Client: The starting binder gathers around one asparagine in a target loop. The target is PqqD, the peptide chaperone of pyrroloquinoline quinone biosynthesis, from Myxococcota, and the binder is a nanobody.

Target sequence: MTGHARPKLAKKVRLRFDAREGKWMVLAPERGLFLNGSAKEIVDLCDGTRTEDELVRALAEAHGAPHDVVAKDVAGVLSELRARVLLEPGT

Starting nanobody: QVQLVESGGGLVQPGGSLRLSCAASRSISIFDPTGWYRQAPGKERESVASHVNPRRTEYADSVKGRFTISRDNAKNTVYLQMNSLKPEDTAVYYCTTEAAIPGRISWGQGTQVTVSS

The predicted pose of the binder on its target:
């Protein structure tokens, strides 16, 4: 049961700034993906200390944005990370 | 992959106004950068206006005070209001957005703006 999951990047995943493209990447052993600025902000908060709702609240406050709009964005990014097995299982 | 379709271009006299629209095929996060580029004949594409994030909007110096970018999230549409148009604003205008992950820029096919007497 993961109703209170606290998203955390998988142990083998690293963040790297790619100076040539001017963008952050998430790197795993056999894949790398560019992030836009907002995805980078979300990934930075995926350290296992926050539930998805706590992530959303932090970002909504930081940007002065409606909670429901931010929730949709966060859910989308987390879904993409999970689909690519970039989060620790069960988080 | 989001698809973008620009509209609202046309022929306008110097000093006139136009409003460009960019319809997205799906919802664009308020956090995904969106913007407008333009390309005049024989020149490279240049950034005109962008929403970098919810708190930051940037304009090319040549359009500051005359152009305004905005968006209607309910309609999945980004706008460029162009006032006090000049002949040097003549170009094909392109809408863009950058997806969150994988970070990838999507481009529309462009809409022609011609400012001429």
């Amino acid at each position: 049961m993961t109703g209170h999951a606290r998203p955390k990047l998988a142990k083998k995943v690293r963040l790297r700034f790619d100076a040539r493209e001017g963008k952050w990447m998430v790197l795993a052993p056999e894949r790398g993906l560019f992030l836009n600025g907002s995805a980078k902000e979300i990934v930075d908060l995926c350290d296992g200390t926050r539930t998805e709702d706590e992530l959303v609240r932090a970002l909504a406050e930081a940007h002065g944005a409606p909670h429901d709009v931010v929730a949709k964005d966060v859910a989308g990014v987390l879904s993409e990370l999970r689909a690519r097995v970039l989060l620790e299982p069960g988080t | 992959q989001v698809q973008l379709v620009e509209s609202g271009g046309g022929l306008v006299q110097p000093g006139g106004s136009l409003r460009l629209s960019c319809a997205a095929s799906r919802s664009i996060s308020i956090f995904d950068p969106t913007g407008w580029y333009r390309q005049a004949p024989g020149k490279e594409r240049e950034s005109v206006a962008s929403h970098v994030n919810p708190r930051r909007t940037e304009y090319a110096d040549s359009v500051k005070g005359r152009f305004t970018i905005s968006r209607d999230n309910a309609k999945n549409t980004v706008y460029l209001q162009m006032n006090s148009l000049k002949p040097e604003d003549t170009a094909v205008y392109y809408c863009t957005t950058e997806a969150a992950i994988p970070g990838r820029i999507s481009w529309g096919q462009g809409t022609q703006v011609t400012v001429s007497s």

What holds them together?

Consultant: Every structure and binding effect here is a computed prediction, with no laboratory measurement behind it. Numbering runs sequentially along each chain, without an antibody scheme.

That asparagine is target N36, met by binder D32 and P33 in CDR1 and by E98, A99 and A100 in CDR3. Binder E98 also forms a salt bridge with target K23, while binder I101 lies against target L35, V77, E80 and L81. In CDR1, S29 hydrogen-bonds to target D73, and F31 rests against target S38, H63, A65 and V70.

Client: Verdict on F31G+G103R in the binder?

Consultant: Predicted to be highly detrimental, with no reliable placement on the target. F31G removes the aromatic ring, and G103R adds a long, charged side chain where CDR3 pairs backbones with target F34. Either could be responsible, so the starting design remains the current lead.

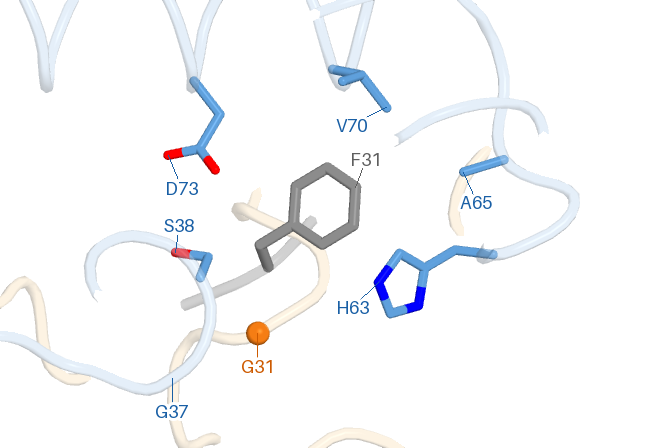
F31G near target S38, H63, A65 and V70, with the old side chain gray, the new one orange and target residues blue. Throughout, dashed lines are the polar contacts of just the one model drawn; the discussion ignores those that don't recur across predictions.

Client: Does G103S weaken or strengthen the grip?

Consultant: It strengthens the predicted grip. Serine keeps the backbone bond to target F34, adds a hydrogen bond to K23 and nestles against F34, L35 and N36. A small polar side chain seems to suit this strand edge. G103S enters the current lead.

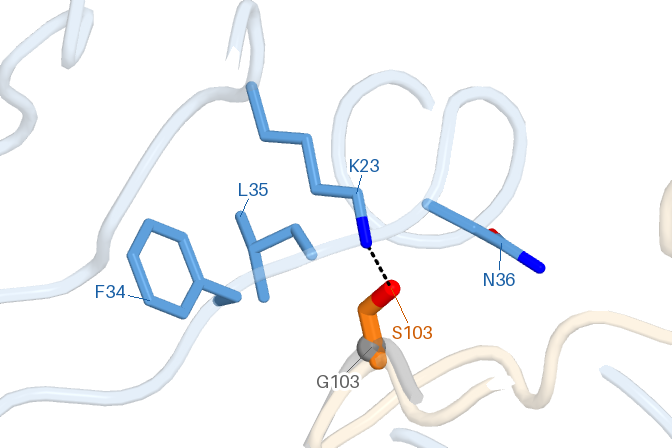
G103S beside target K23, F34, L35 and N36.

Client: Tell me what P33I does to affinity.

Consultant: It raises predicted affinity and is carried forward. Isoleucine touches target N36 as proline did, but CDR1 resettles. Binder I30 gains contact with target V70 and a backbone hydrogen bond to D73, and binder S29 also settles against D73. Meanwhile binder F31 leaves target H63 and V70, and binder D32 loses its bond to N36. Removing proline's backbone constraint may allow a better overall fit.

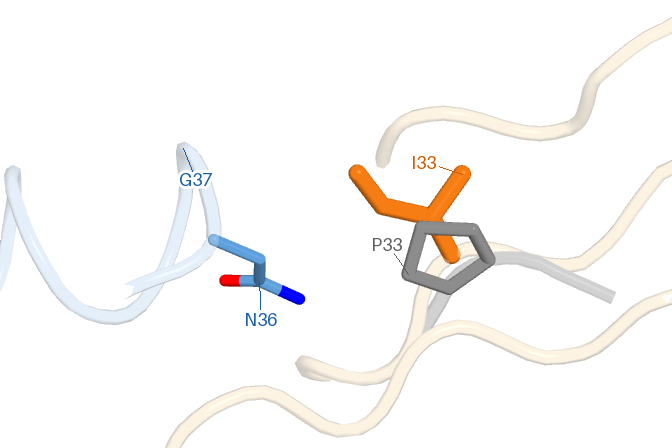
P33I beside target N36 and G37.

Client: Is P54D a gain or a loss?

Consultant: Seemingly a large loss in predicted binding, so it is set aside. This CDR2 proline rests against target H63. With aspartate, the nanobody docks differently and the new carboxylate lies near target E80. Those like charges are unfavorable, though they may not be why it moves.

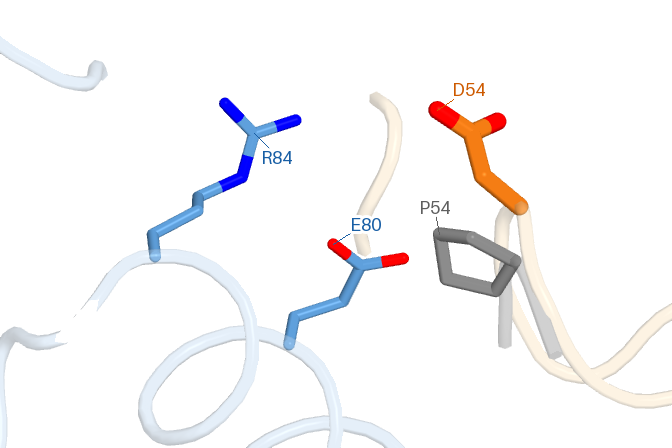
P54D near target E80 and R84, with the old binder overlaid on the new pose.

Client: Verdict on V52I?

Consultant: Neutral in the prediction. Either side chain only grazes target S38 from CDR2, so the extra carbon has little to engage. Binder F31 regains target H63, while binder R55 loses a hydrogen bond to that residue's backbone. The current lead keeps valine.

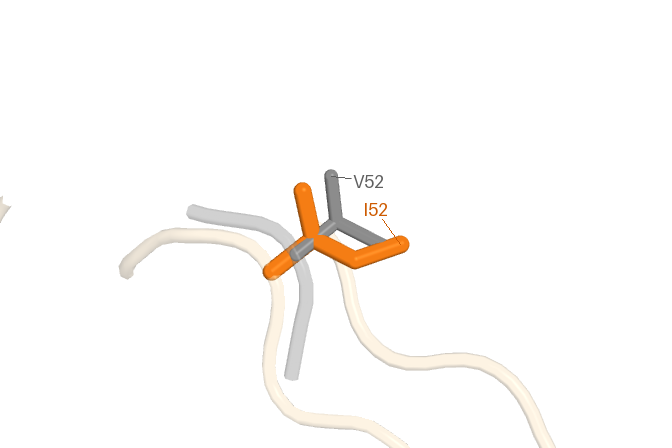
V52I, with no target residue close enough to draw.

Client: Does N53S+P54D loosen or tighten the hold?

Consultant: It tightens the modelled hold, and both substitutions join the current lead. Binder N53 simply leans on target H63, whereas serine also hydrogen-bonds to its side chain and backbone. Binder D54 only brushes H63. Binder R56 gains a salt bridge to target E41, and binder F31 reaches L59 and bonds to S38 through its backbone, although a few CDR1 and R55 contacts go.

P54D alone fares badly, so serine appears to change what that position tolerates. Without N53S alone, I cannot say whether aspartate contributes.

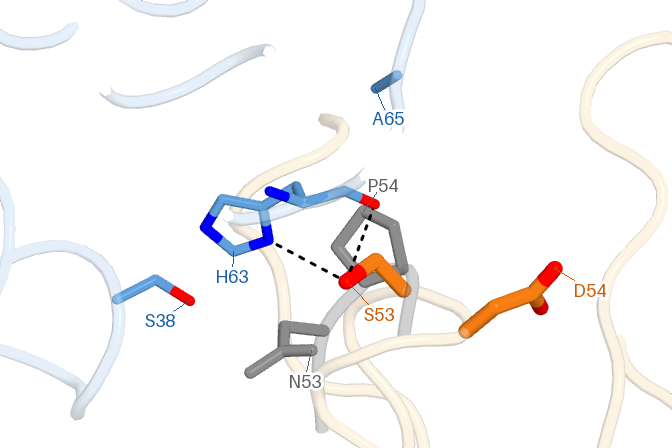
N53S+P54D near target S38, H63 and A65.

Client: What does I105T do to affinity?

Consultant: It lowers predicted affinity, and the nanobody sits differently. Neither residue at this CDR3 position has a lasting contact with the target, so contacts do not explain it. Isoleucine stays, and may help support the loop.

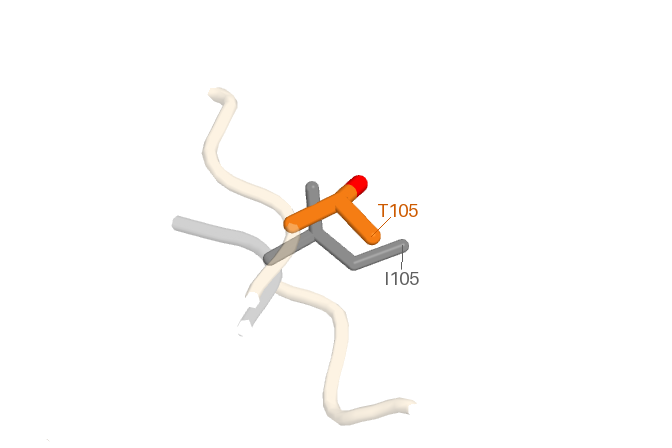
I105T, with the old binder overlaid on the new pose and no target residue close enough to draw.

Client: Is the reversion S103G a gain or a loss?

Consultant: Seemingly a loss, as computed. Serine's links to target K23 and F34 through N36 disappear, and glycine's backbone bonds to D73 in another binding arrangement. This supports the idea that serine helps anchor CDR3, and it stays.

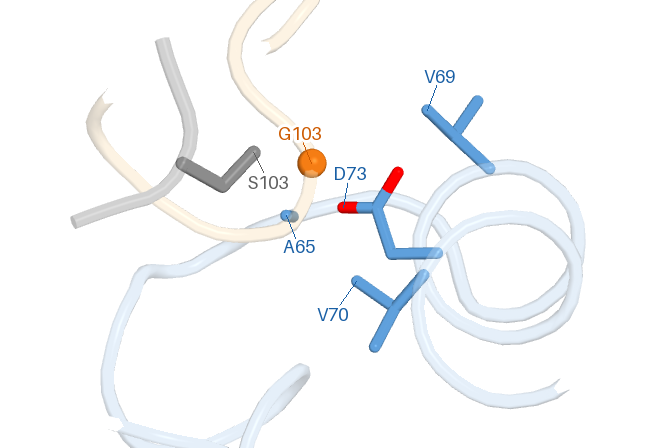
S103G near target A65, V69, V70 and D73, with the old binder overlaid on the new pose.

Client: Verdict on E58N?

Consultant: Predicted neutral. This CDR2 position makes no persistent target contact with either side chain, which may be why removing its charge matters little. The current lead is unchanged.

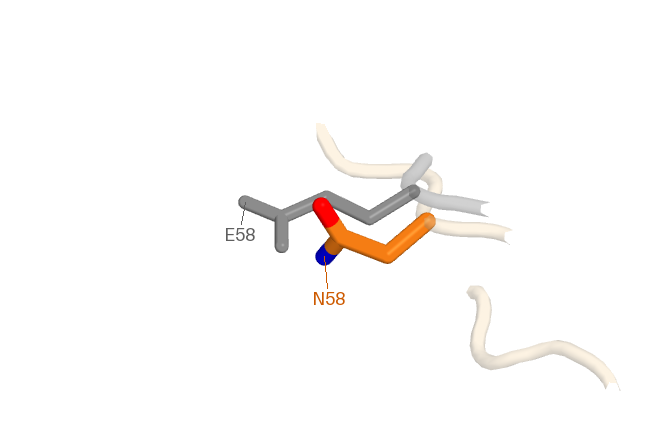
E58N, with no target residue close enough to draw.

Client: Does S103R weaken or strengthen the grip?

Consultant: It greatly weakens the predicted grip and is dropped. Arginine gives up serine's bonds to target K23 and F34 and lies against V69 as the nanobody shifts. Binder F31 picks up target A39 and V77, but CDR2 loses contacts with H63, E61 and E41. Arginine is probably too long for serine's niche, and its charge would be unwelcome beside K23.

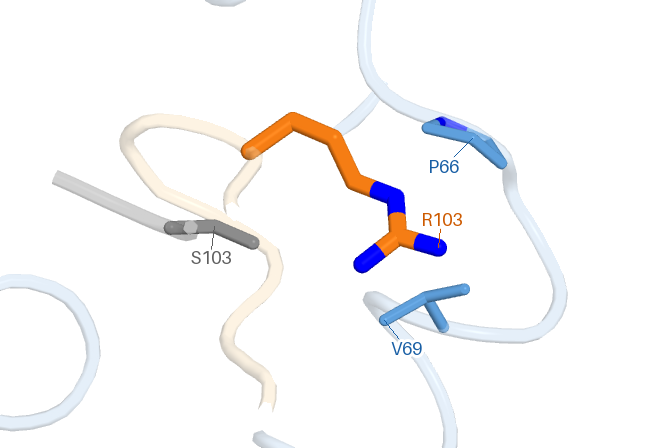
S103R near target P66 and V69, with the old binder overlaid on the new pose.

Client: Tell me what S29I+V52I does to affinity.

Consultant: It lowers predicted affinity sharply, leaving no trustworthy docking, and neither is kept. Isoleucine cannot supply the side-chain hydrogen bond from binder S29 to target D73. Since V52I is neutral in an earlier lead, S29I is the likelier cause, but it is not isolated.

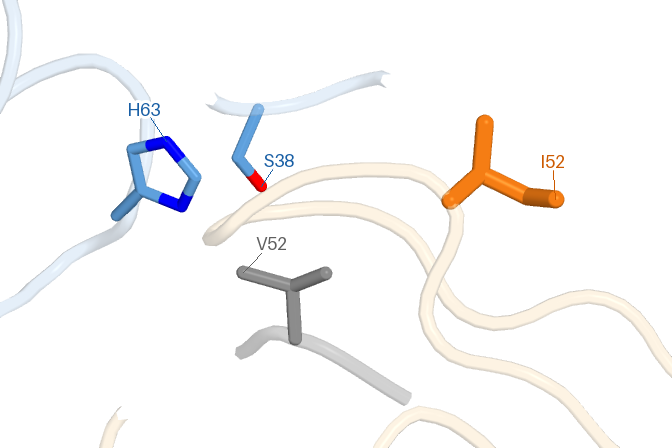
V52I near target S38 and H63, with the variant overlaid on the earlier design's pose.

Client: Is S53L a gain or a loss?

Consultant: Seemingly a heavy loss in the model, so serine stays. Leucine lacks the hydroxyl for bonding to target H63 and ends up against D73 and G76, with the nanobody reoriented. The spot beside H63 appears to favor a small hydrogen-bonding group.

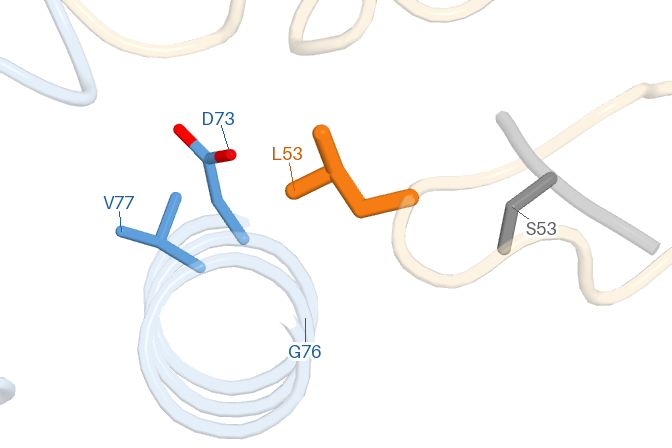
S53L near target D73, G76 and V77, with the old binder overlaid on the new pose.

Client: Verdict on F31L?

Consultant: Strongly detrimental, by prediction. In the current lead, phenylalanine sits among target S38, I42, L59, H63, D73 and V74. Leucine keeps the backbone bonds to N36 and S38 but no longer reaches L59, H63 or V74. It probably underfills this partly hydrophobic pocket between helices, so phenylalanine stays.

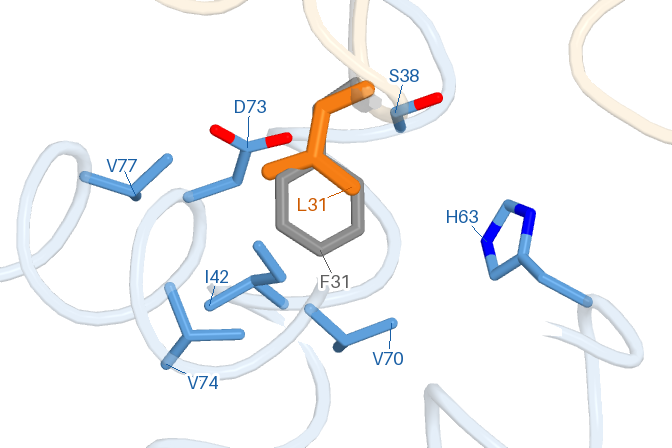
F31L among target S38, I42, H63, D73 and V74.

Client: Does F31W loosen or tighten the hold?

Consultant: It loosens the predicted hold severely and is not kept. Tryptophan merely skims target N36 and D73. The nanobody slips, and binder I30, S53 and R55 lose contacts with target D73, H63 and E61 respectively. The double ring seems too bulky for the pocket.

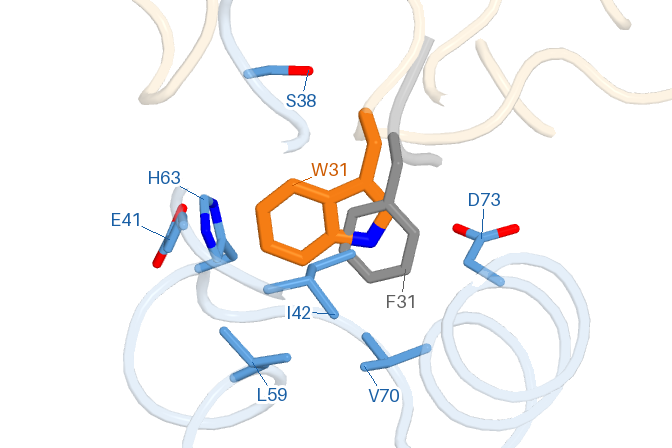
F31W near target S38, I42, L59, H63 and D73.

Client: What does S29N+R55Y do to affinity?

Consultant: It lowers predicted affinity a great deal. Binder N29 still hydrogen-bonds to target D73. At binder position 55, arginine's bond to the target E61 backbone and contact with G64 give way to tyrosine bonding to E41 and touching A62, with H63 contact retained. Losing a positive charge near glutamates may hurt, but the contacts do not single out either substitution. Both are set aside.

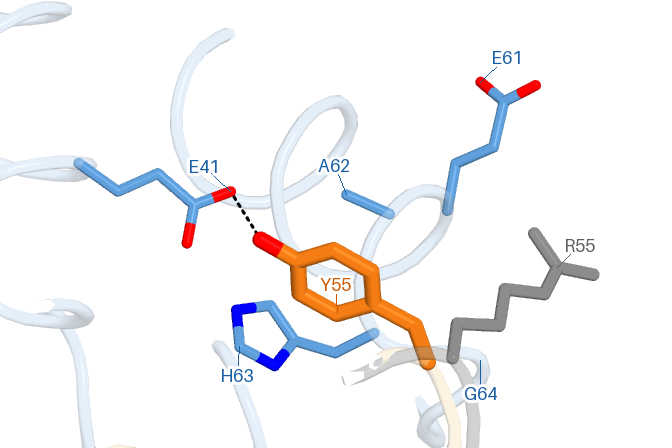
R55Y near target E41, E61, A62, H63 and G64.

Client: Is I30L a gain or a loss?

Consultant: Seemingly a large predicted loss, so isoleucine stays. Leucine keeps the backbone hydrogen bond to target D73 but loses the close fit against A65 and D73. The two are isomers, which suggests that branching near the backbone matters here.

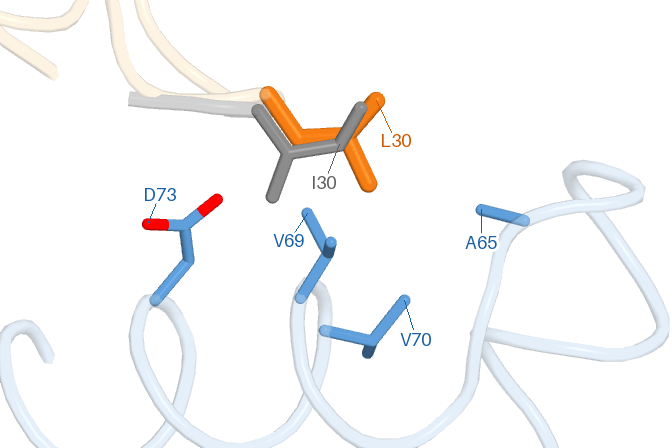
I30L near target A65, V69, V70 and D73.

Client: Verdict on S103Q?

Consultant: Detrimental in the prediction, and not adopted. Glutamine loses serine's bonds to target K23 and F34 and meets P66 in a different docking. It is polar and uncharged, so short length probably matters as well as hydrogen bonding.

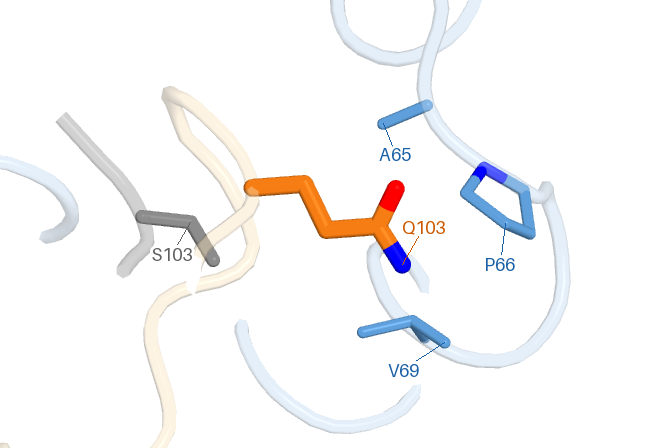
S103Q near target A65, P66 and V69, with the old binder overlaid on the new pose.

Client: Does E98Y weaken or strengthen the grip?

Consultant: It weakens the computed grip drastically. The salt bridge to target K23 and the contacts with N36 vanish, and tyrosine lands against V69 as the nanobody relocates. That charge pair likely helps position CDR3, and glutamate stays.

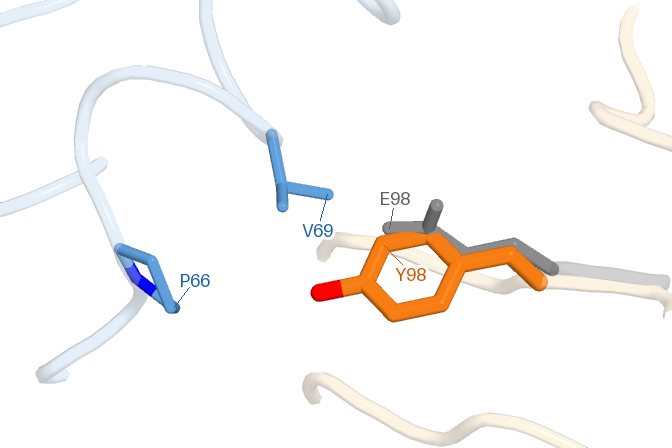
E98Y near target P66 and V69, with the old binder overlaid on the new pose.

Client: Tell me what F31Y+V52H does to affinity.

Consultant: It lowers predicted affinity steeply, so neither is kept. Binder Y31 hydrogen-bonds to target E41 but loses L59, V74 and the backbone bond to S38, while binder H52 has no stable target contact. Binder S53 gains new hydrogen bonds, but R55 loses its bond to target E61 and R56 its salt bridge to E41. The hydroxyl may draw the ring out of its pocket, though histidine could share the blame.

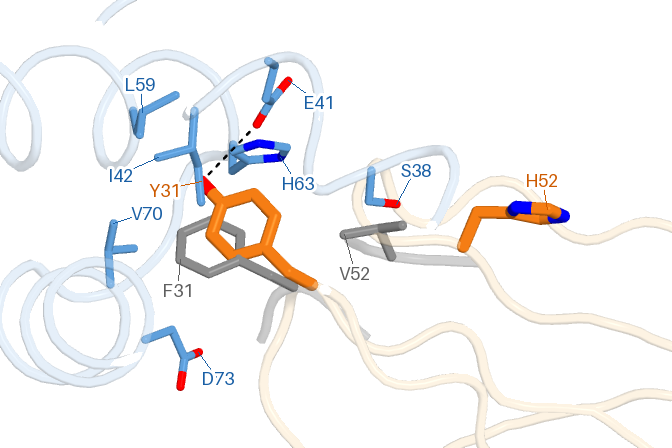
F31Y+V52H near target S38, E41, I42, L59 and H63.

Client: Which design comes out best overall?

Consultant: The one carrying P33I+N53S+P54D+S103 in place of glycine, that is, P33I+N53S+P54D+G103S. It is predicted to bind far better than the start, with a confidently modelled interface.

Final sequence: QVQLVESGGGLVQPGGSLRLSCAASRSISIFDITGWYRQAPGKERESVASHVSDRRTEYADSVKGRFTISRDNAKNTVYLQMNSLKPEDTAVYYCTTEAAIPSRISWGQGTQVTVSS

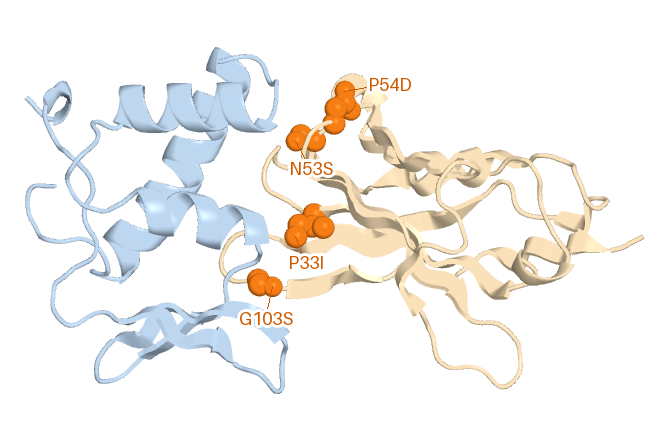
The final complex, with the target pale blue, the binder pale orange and side chains that differ from the start as orange spheres.

Client: What does this target want from a binder?

Consultant: The predictions favor three connected anchors. In CDR1, phenylalanine at 31 fills the pocket by target I42, L59, H63 and V74, while serine at 29 and isoleucine at 30 engage D73, and isoleucine is preferred to proline at 33. In CDR2, serine at 53 bonds to target H63, with arginines at 55 and 56 reaching the E61 backbone and E41.

In CDR3, glutamate at 98 and serine at 103 hold target K23, backbone hydrogen bonds secure F34 and N36, and isoleucine at 101 covers the patch around L33, L35, V77 and L81.

The predictions disfavor a smaller or larger side chain at 31, leucine at 30 or 53, glycine or long side chains at 103, tyrosine at 98, threonine at 105, and aspartate at 54 without serine at 53. The modest substitutions V52I and E58N appear tolerated but offer no predicted gain.